Biochemist: The target is serine acetyltransferase from the Terrabacteria group, possibly just one domain of it.

Target sequence: MSHRGAVIINPKTVIGDNINIATGVTIGQTNRGEKQGCPVIGNRVWIGTNAVIVGKITIGDDVLIAPNSYVNVDIPSHSVVVGNPAKIMPRENATEGYINNIV

Starting minibinder: RVWIEFFKDEDPDPYNAGSNVVKPPNEAARRRVASSRSPYFRARGTLRRRDGRLVLEADEVEPLQ

A model of the two together, with the target as the first chain:
Amino acid sequence: MSHRGAVIINPKTVIGDNINIATGVTIGQTNRGEKQGCPVIGNRVWIGTNAVIVGKITIGDDVLIAPNSYVNVDIPSHSVVVGNPAKIMPRENATEGYINNIV
Amino acid sequence: RVWIEFFKDEDPDPYNAGSNVVKPPNEAARRRVASSRSPYFRARGTLRRRDGRLVLEADEVEPLQ
Repeated sequence: MSHRGAVIINPKTVIGDNINIATGVTIGQTNRGEKQGCPVIGNRVWIGTNAVIVGKITIGDDVLIAPNSYVNVDIPSHSVVVGNPAKIMPRENATEGYINNIV
Repeated sequence: RVWIEFFKDEDPDPYNAGSNVVKPPNEAARRRVASSRSPYFRARGTLRRRDGRLVLEADEVEPLQ
């Protein structure tokens, strides 16, 4: 038996356009501390399976968040994000091939 | 436009506002998902805030390969 794939998004989250959210993703708030609040997510963001994005952080445009990543820090535009803890790697056209960019 | 992937047999827990509320575009689309052999789907639509919840109002739902 498995509970694969529920997507959990705190309703206070701000999400832009051309976003792909895979199964098992959690986008939520942090209730205490400096990063208290919910994420703001830009455009052209691909969020891989079981990634976790929490806190009052800003994720820019053209960001690929790899499966199973844990993200609790700001992510600049044009980034690939991998791991727990997340490692941020600058990458032009980070979401190319993952998101059909139809305007 | 937002895409959300989902498994058709997932019963969302009470904390899962986003996945609880993928609203199919019509009854035919709902029945297609229910009767399909694929367990795994992607909905495309507009993410709207309704009654303090985020709802993906889908304009397309299709099986993933």

Structural biologist: All the structures and binding outcomes here are computed predictions, and none has been measured.

Biochemist: Does the first swap, E5Q, undermine what the starting binder does well?

Structural biologist: Yes, it undermines predicted binding. The binder's E5, in strand 1, forms a backbone hydrogen bond with target I21 and rests against A22. Glutamine is similar in size but uncharged, and with it the complex can't be modelled reliably, so the charge may matter. The starting design remains the parent, our best so far.

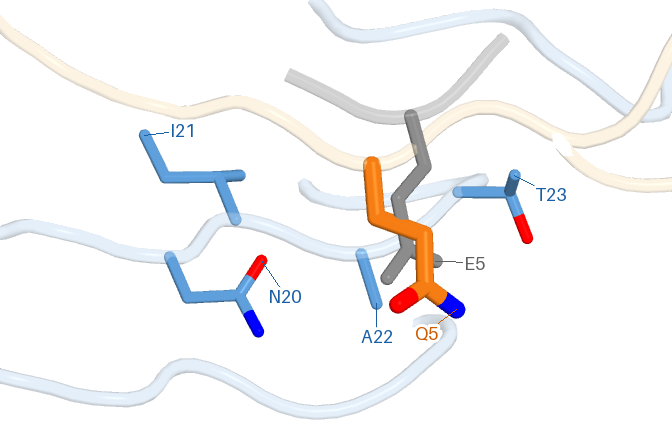
E5Q beside target N20, I21, A22 and T23, with the old side chain gray, the new one orange and target residues blue. Here and below, any dashes link polar atoms that lie close in one sampled model; the discussion ignores those that don't recur across predictions.

Biochemist: Does the A17I variant bind less well than the parent?

Structural biologist: No, about as well, by prediction. A17 sits in a binder loop without steady target contact, and the larger isoleucine only grazes target I8, apparently too little to count. The parent stays.

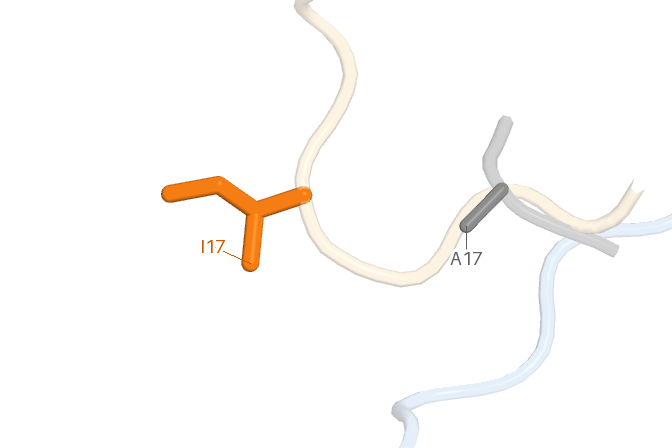
A17I, with the old binder overlaid on the new pose and no target residue near enough to draw.

Biochemist: Would N16Y, next door, be an affinity-maturing change?

Structural biologist: No, it erodes predicted affinity. The binder's N16 just brushes target A6, and the tyrosine variant has no dependable placement. That faint contact doesn't explain the loss, and the swap is dropped.

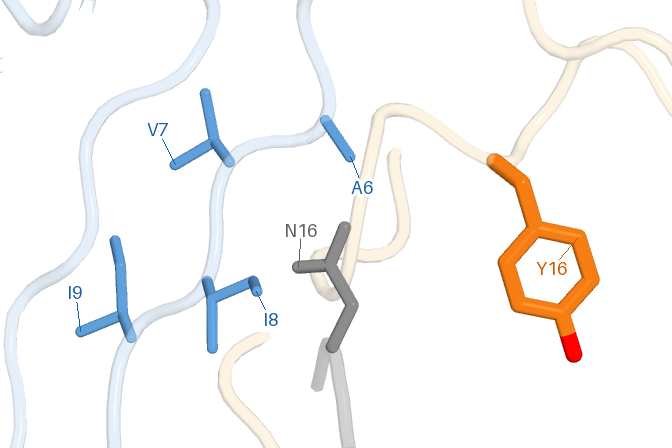
N16Y overlaid on the parent's pose, near target A6, V7, I8 and I9.

Biochemist: Is binding better after E5W, or not?

Structural biologist: Not better; it's predicted to be worse. A bulky indole replaces the glutamate beside target I21 and A22, and the binding mode becomes uncertain. Like glutamine, tryptophan lacks the negative charge, which may be their shared problem. We keep E5.

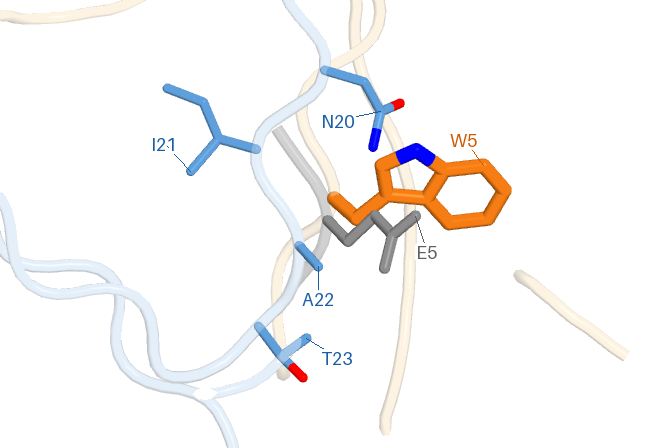
E5W overlaid on the parent's pose, near target N20, I21, A22 and T23.

Biochemist: Take F6S, F7W, Y40K and R49Y together. Better, worse or the same?

Structural biologist: Worse, in the prediction. In the parent, F7 lies against target R4, G5 and T23, while Y40 meets T23 and F6 skims it. The binder's R49, in strand 3, hydrogen bonds to the backbone of target P11. All three aromatics around T23 change along with that donor, and with no trustworthy model I can't separate their effects. None is kept.

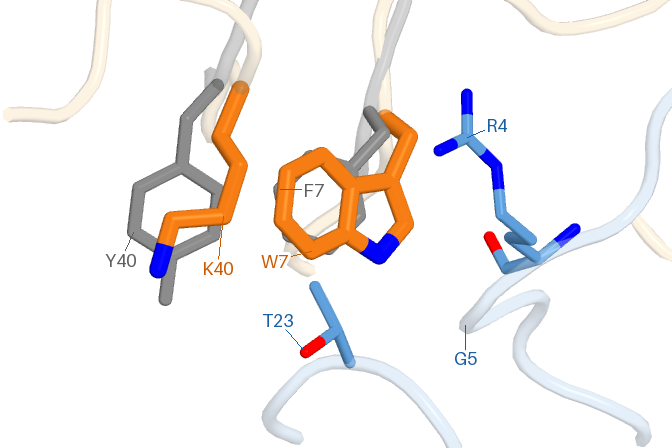
F7W and Y40K with target R4, G5 and T23.

Biochemist: Can I order W3Y, A17L, N20I and L54F together without worrying about losing binding?

Structural biologist: Yes, predicted binding improves, and this becomes the parent. The binder's Y3 keeps tryptophan's backbone bonds to target I19 and I21 and its contact with target N20, though it gives up N18. Binder positions 17 and 20 had no steady contact. Now L17 touches target V7 and bonds to its backbone, I20 nestles against V7 and I9, and nearby S19 meets target I8. In strand 4, F54 adds target I15 to leucine's I9 and P11.

The binder's I4 lets go of V7, but overall more of the target's hydrophobic loop surface is covered. That plausibly explains the gain, though no single swap can claim it.

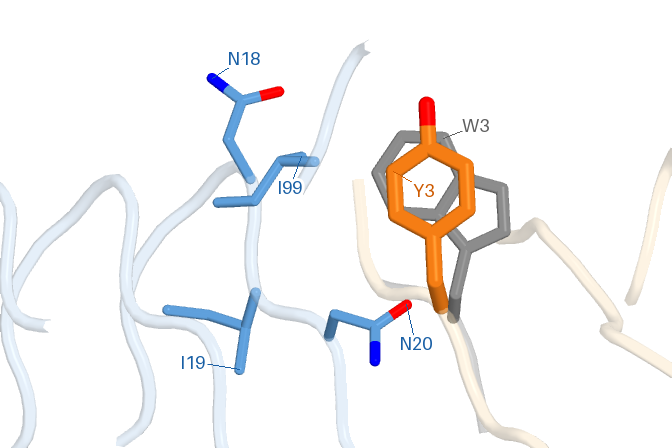
W3Y with target N18, I19, N20 and I99.

Biochemist: Do V2L, F7M and R42Q together undermine what this parent does well?

Structural biologist: Yes, predicted binding falls sharply, with no convincing arrangement of the complex. In the parent, V2 lightly touches target G16, I19 and I21, F7 covers G5 and T23, and R42 leans on I102. The variant enlarges a side chain, removes a ring and removes a charge, and any of those could be responsible. The parent stands.

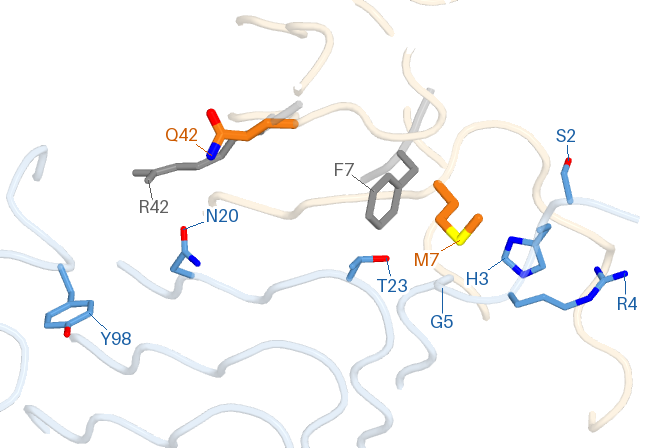
F7M and R42Q with target residues including G5, N20, T23 and Y98.

Biochemist: Does G18V bind less well than the parent?

Structural biologist: Yes, much less well, as computed. The binder's G18 lies in the loop between L17 and I20, just within reach of target V7 and I8. The valine variant can't be placed with confidence. Perhaps this spot needs glycine's small size or backbone freedom, so G18 stays.

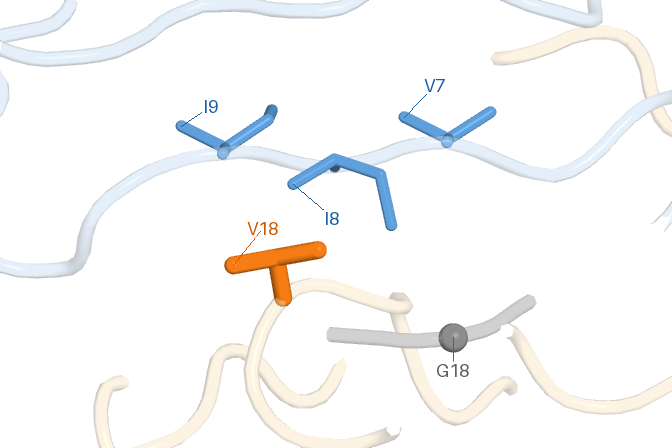
G18V overlaid on the parent's pose, near target V7, I8 and I9.

Biochemist: Would R32Q mature affinity?

Structural biologist: No, predicted affinity stays about flat. Position 32 is in the binder's helix, where neither arginine nor glutamine makes steady contact with the target. The parent is unchanged.

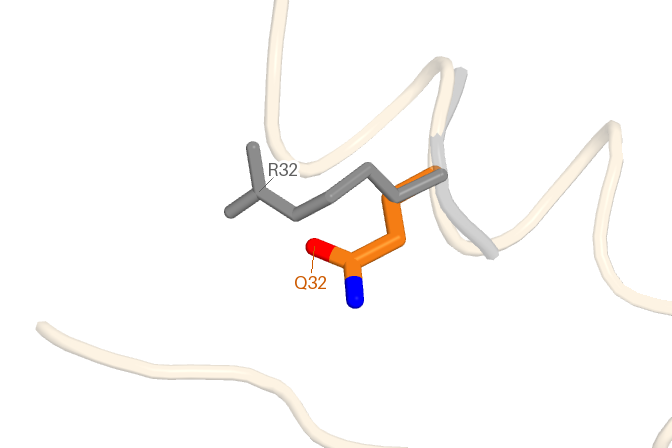
R32Q, with no target residue near enough to draw.

Biochemist: Is binding better after V2E, E62Q and Q65D, or not?

Structural biologist: It's predicted to be far worse, and no reliable complex emerges. The binder's E62 only skims target I102, and Q65 has no steady partner. V2E puts a charge where valine lay near the hydrophobic target residues I19 and I21, which makes it a suspect, but this round doesn't isolate it. All three are discarded.

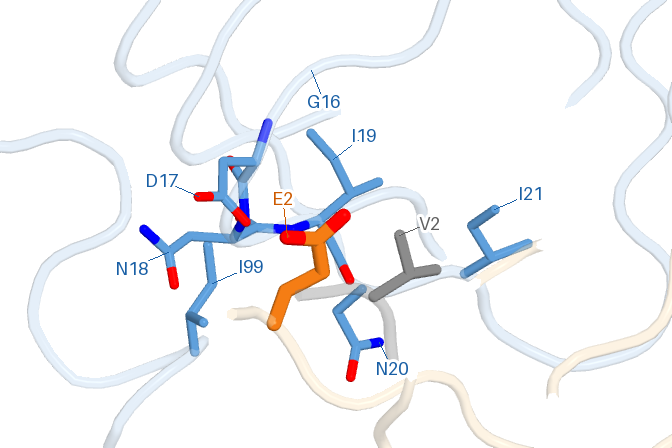
V2E overlaid on the parent's pose, near target residues including D17, I19 and I21.

Biochemist: How about R1S, F7Y and Y15F: better, worse or the same?

Structural biologist: Better, by prediction, and all three carry forward. The binder's S1 keeps arginine's hydrogen bonds to target D17, N18 and I19, which use the binder's backbone and so needn't depend on a long side chain. Y7 retains the ring against target G5 and T23 and adds H3, which the binder's D9 now also meets. Binder position 15 has no steady contact either way, and L17 loses its hold on target V7. With gains and losses mixed, the cause is unclear.

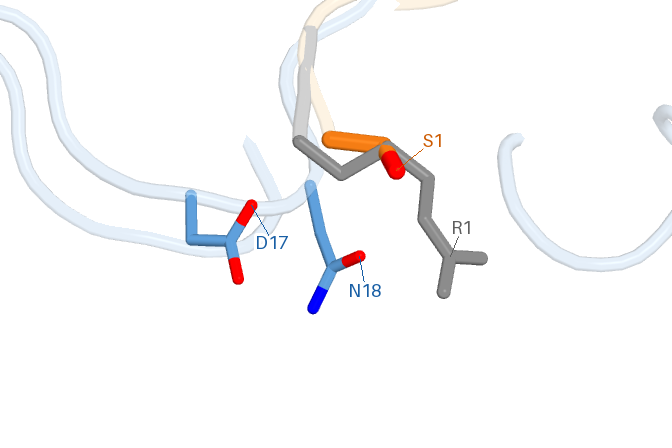
R1S with target D17 and N18.

Biochemist: Can I order F54E without worrying about losing binding?

Structural biologist: No, predicted binding drops. The binder's F54 spans target I9, P11 and I15, whereas glutamate reaches only P11. The binder's R49 also loses a bond to the backbone of target T13, although L17 regains its bond to V7. A carboxylate is probably a poor cover for this nonpolar patch. We keep F54.

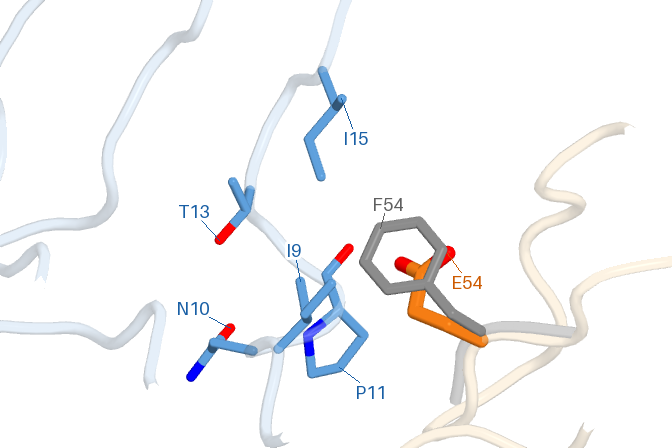
F54E with target I9, N10, P11, T13 and I15.

Biochemist: Does N16R undermine what the parent does well?

Structural biologist: No, it builds on it in the prediction and becomes the new parent. Neither asparagine nor arginine has steady target contact here, but the neighbours change. The binder's L17 and S19 now both bond backbone to backbone with target V7, with S19 giving up a different hydrogen bond to V7. The binder's D9 also leaves target H3. Arginine may help the loop settle, an indirect effect that tyrosine apparently didn't offer in the starting design.

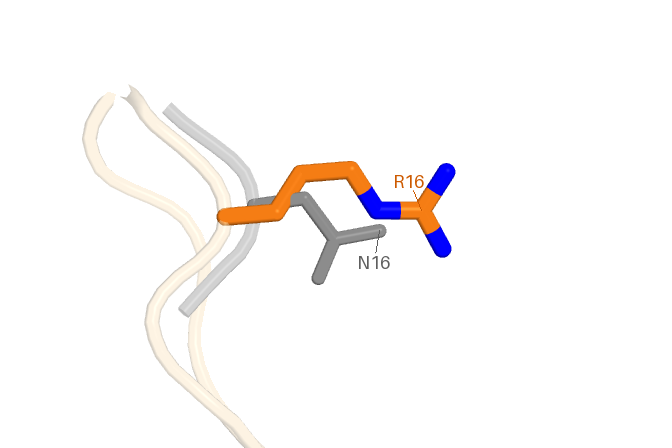
N16R, with no target residue near enough to draw.

Biochemist: With S1D, Y3P, L47F and R53M, does the binder hold the target less well?

Structural biologist: Yes, far less well by prediction, and its position is unresolved. In the parent, S1 and Y3 make backbone bonds along target D17 to I21, L47 rests on I15, and R53 grazes P11. Proline has no backbone NH to donate, so Y3P could break the strand pairing, but the other swaps may contribute. The parent stays.

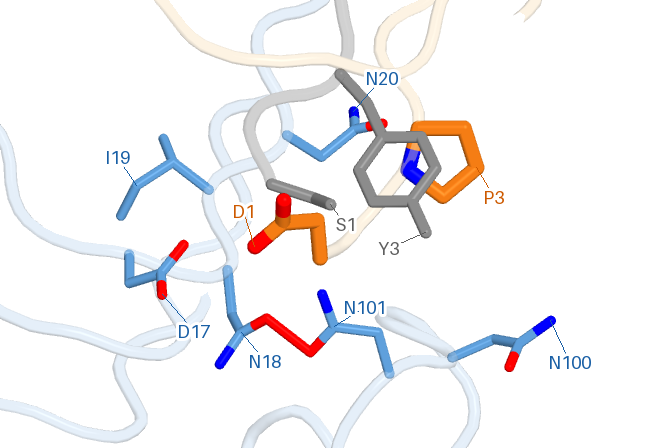
Y3P and S1D overlaid on the parent's pose, near target residues including D17, N18, I19 and N20.

Biochemist: Would S1R, Y7L, I20N and F54L together be affinity-maturing?

Structural biologist: No, they badly erode predicted affinity, leaving no credible model of the complex. The parent's S1 bonds through its backbone, Y7 meets target R4 and T23, I20 covers V7 and I9, and F54 spans I9, P11, T13 and I15. Losing two rings and a hydrophobic side chain probably weakens several patches at once. None is carried forward.

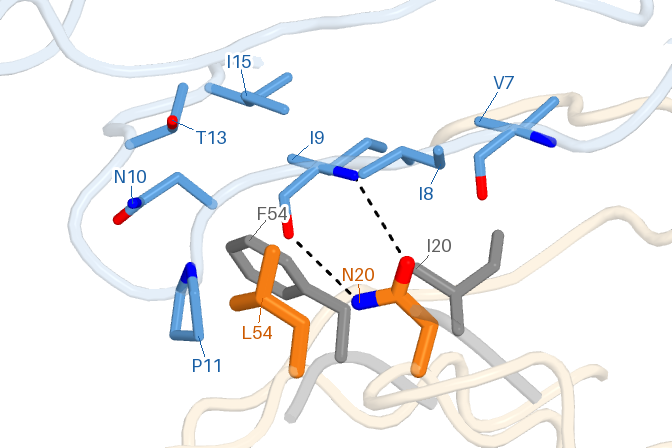
F54L and I20N with target residues including V7, I9, P11 and I15.

Biochemist: Is binding better after E5R, or not?

Structural biologist: It's far worse, as modelled. In this parent, E5 hydrogen bonds to target N20. Arginine loses that bond, though it keeps the contacts with target I21 and A22 and adds a backbone bond to T23. Elsewhere, the binder's I4 and F6 gain target V7 and Y7 gains G5, but Y7 loses T23, F54 loses T13, and L17 loses its bond to V7. Glutamine, tryptophan and arginine all fare worse here, which suggests the carboxylate itself matters. E5 stays.

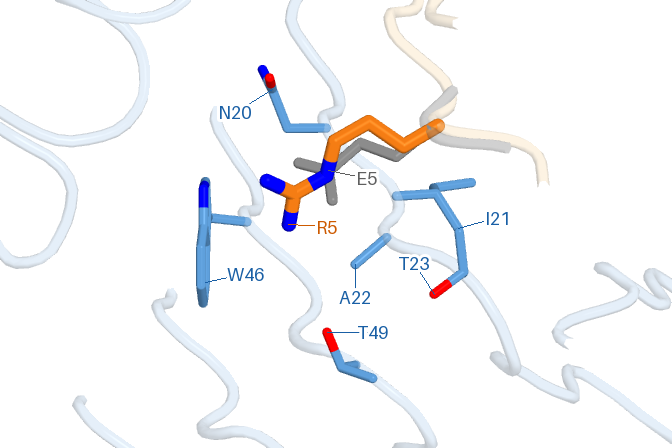
E5R with target residues including N20, I21, A22 and T23.

Biochemist: Is G18F better, worse or the same?

Structural biologist: Worse, according to the prediction. Glycine only brushes target A6 and V7, while phenylalanine lies against I9, N10 and P11 and bonds to the I9 backbone. But the binder shifts. Its I4 gains target V7, while E5 loses its bond to target N20, Y7 loses T23, and L17 loses its bond to V7. As with valine, a side chain here seems to disrupt the fit, so we keep glycine.

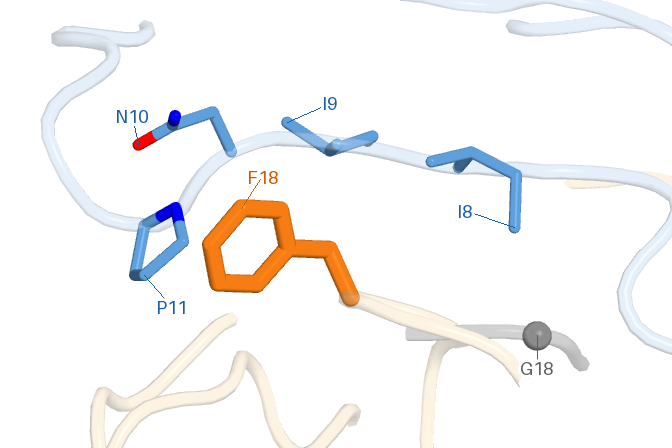
G18F near target I8, I9, N10 and P11, with the old binder overlaid on the new pose.

Biochemist: Can I order S1R, L17A, I20N and F54L together without losing binding?

Structural biologist: No, binding is expected to drop. All four restore starting residues. The binder's R1 keeps the same backbone bonds, but its A17 and N20 lose hold of target V7 and I9, and L54 no longer reaches T13 or I15. The binder's S19 also releases target V7, I8 and I9. New contacts from I4 to target V7 and from Y7 to G5 apparently don't compensate. This supports the larger hydrophobic residues as a group, and the parent stays.

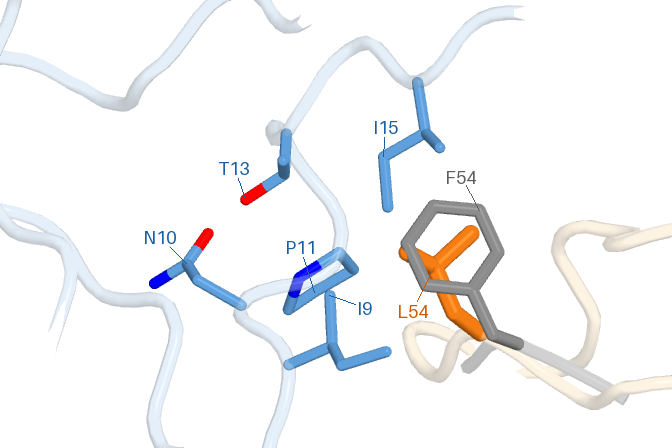
F54L with target I9, N10, P11, T13 and I15.

Biochemist: Does D9S undermine what the parent does well?

Structural biologist: No, it improves predicted binding, so we keep it. Neither side chain at this binder loop position touches the target steadily. The binder's E5 gains a backbone bond to target T23, extending the strand pairing. That may help, but the much poorer E5R variant has the same bond, so the contacts don't fully explain the gain.

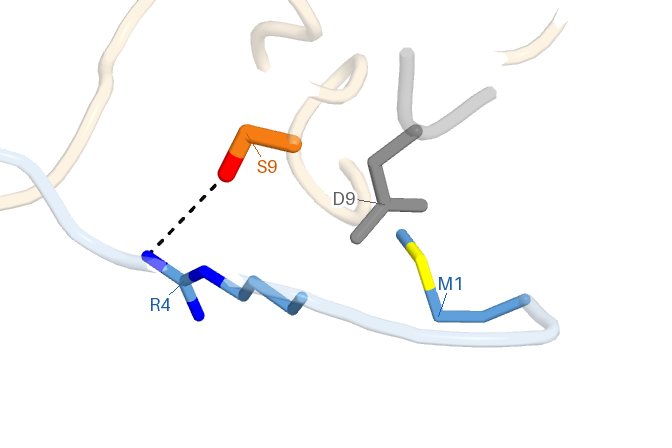
D9S with target M1 and R4.

Biochemist: Which design is best overall?

Structural biologist: That last one, which carries R1S, W3Y, F7Y, D9S, Y15F, N16R, A17L, N20I and L54F. It is predicted to bind far better than the start, with a confidently modelled interface.

Final sequence: SVYIEFYKSEDPDPFRLGSIVVKPPNEAARRRVASSRSPYFRARGTLRRRDGRFVLEADEVEPLQ

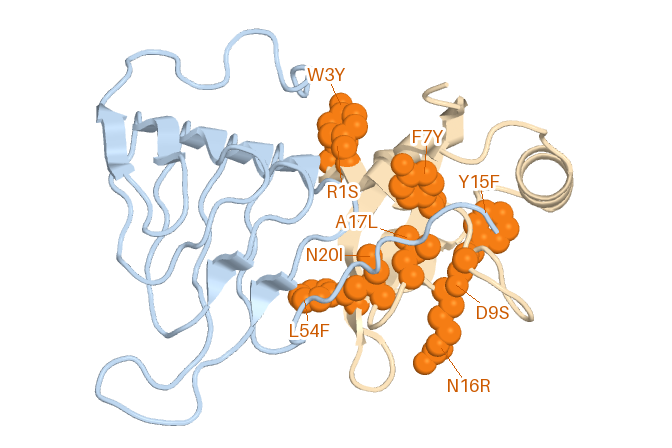
The whole final complex, with the target pale blue, the binder pale orange and side chains that differ from the start as orange spheres.

Biochemist: So what does this target want from a binder?

Structural biologist: The predictions favor a strand that pairs with the target's backbone from N18 to T23, through binder positions 1, 3 and 5. Glutamate is preferred at 5, where it hydrogen bonds to target N20, as does the binder's R42. The best design also has valine at 2 against target I19, tyrosine at 3 against target N20 and I99, and aromatic rings at 7 and 40 against T23.

They also favor hydrophobic cover for the target's loop from V7 to I15, supplied by binder L17, I20 and F54, although the evidence for 17 and 20 comes mainly from combined swaps. The binder's S19 and R49 add hydrogen bonds to that loop's backbone. Arginine at binder position 16 and serine at 9 seem to help indirectly.

The predictions argue against replacing the binder's E5, putting a bulky residue in place of G18 or placing an acid at 54. More tentatively, they disfavor proline in the pairing strand, a charge at 2 and losing the ring at 7. New local contacts are no guarantee of better predicted binding when they displace the ones already holding the binder in place.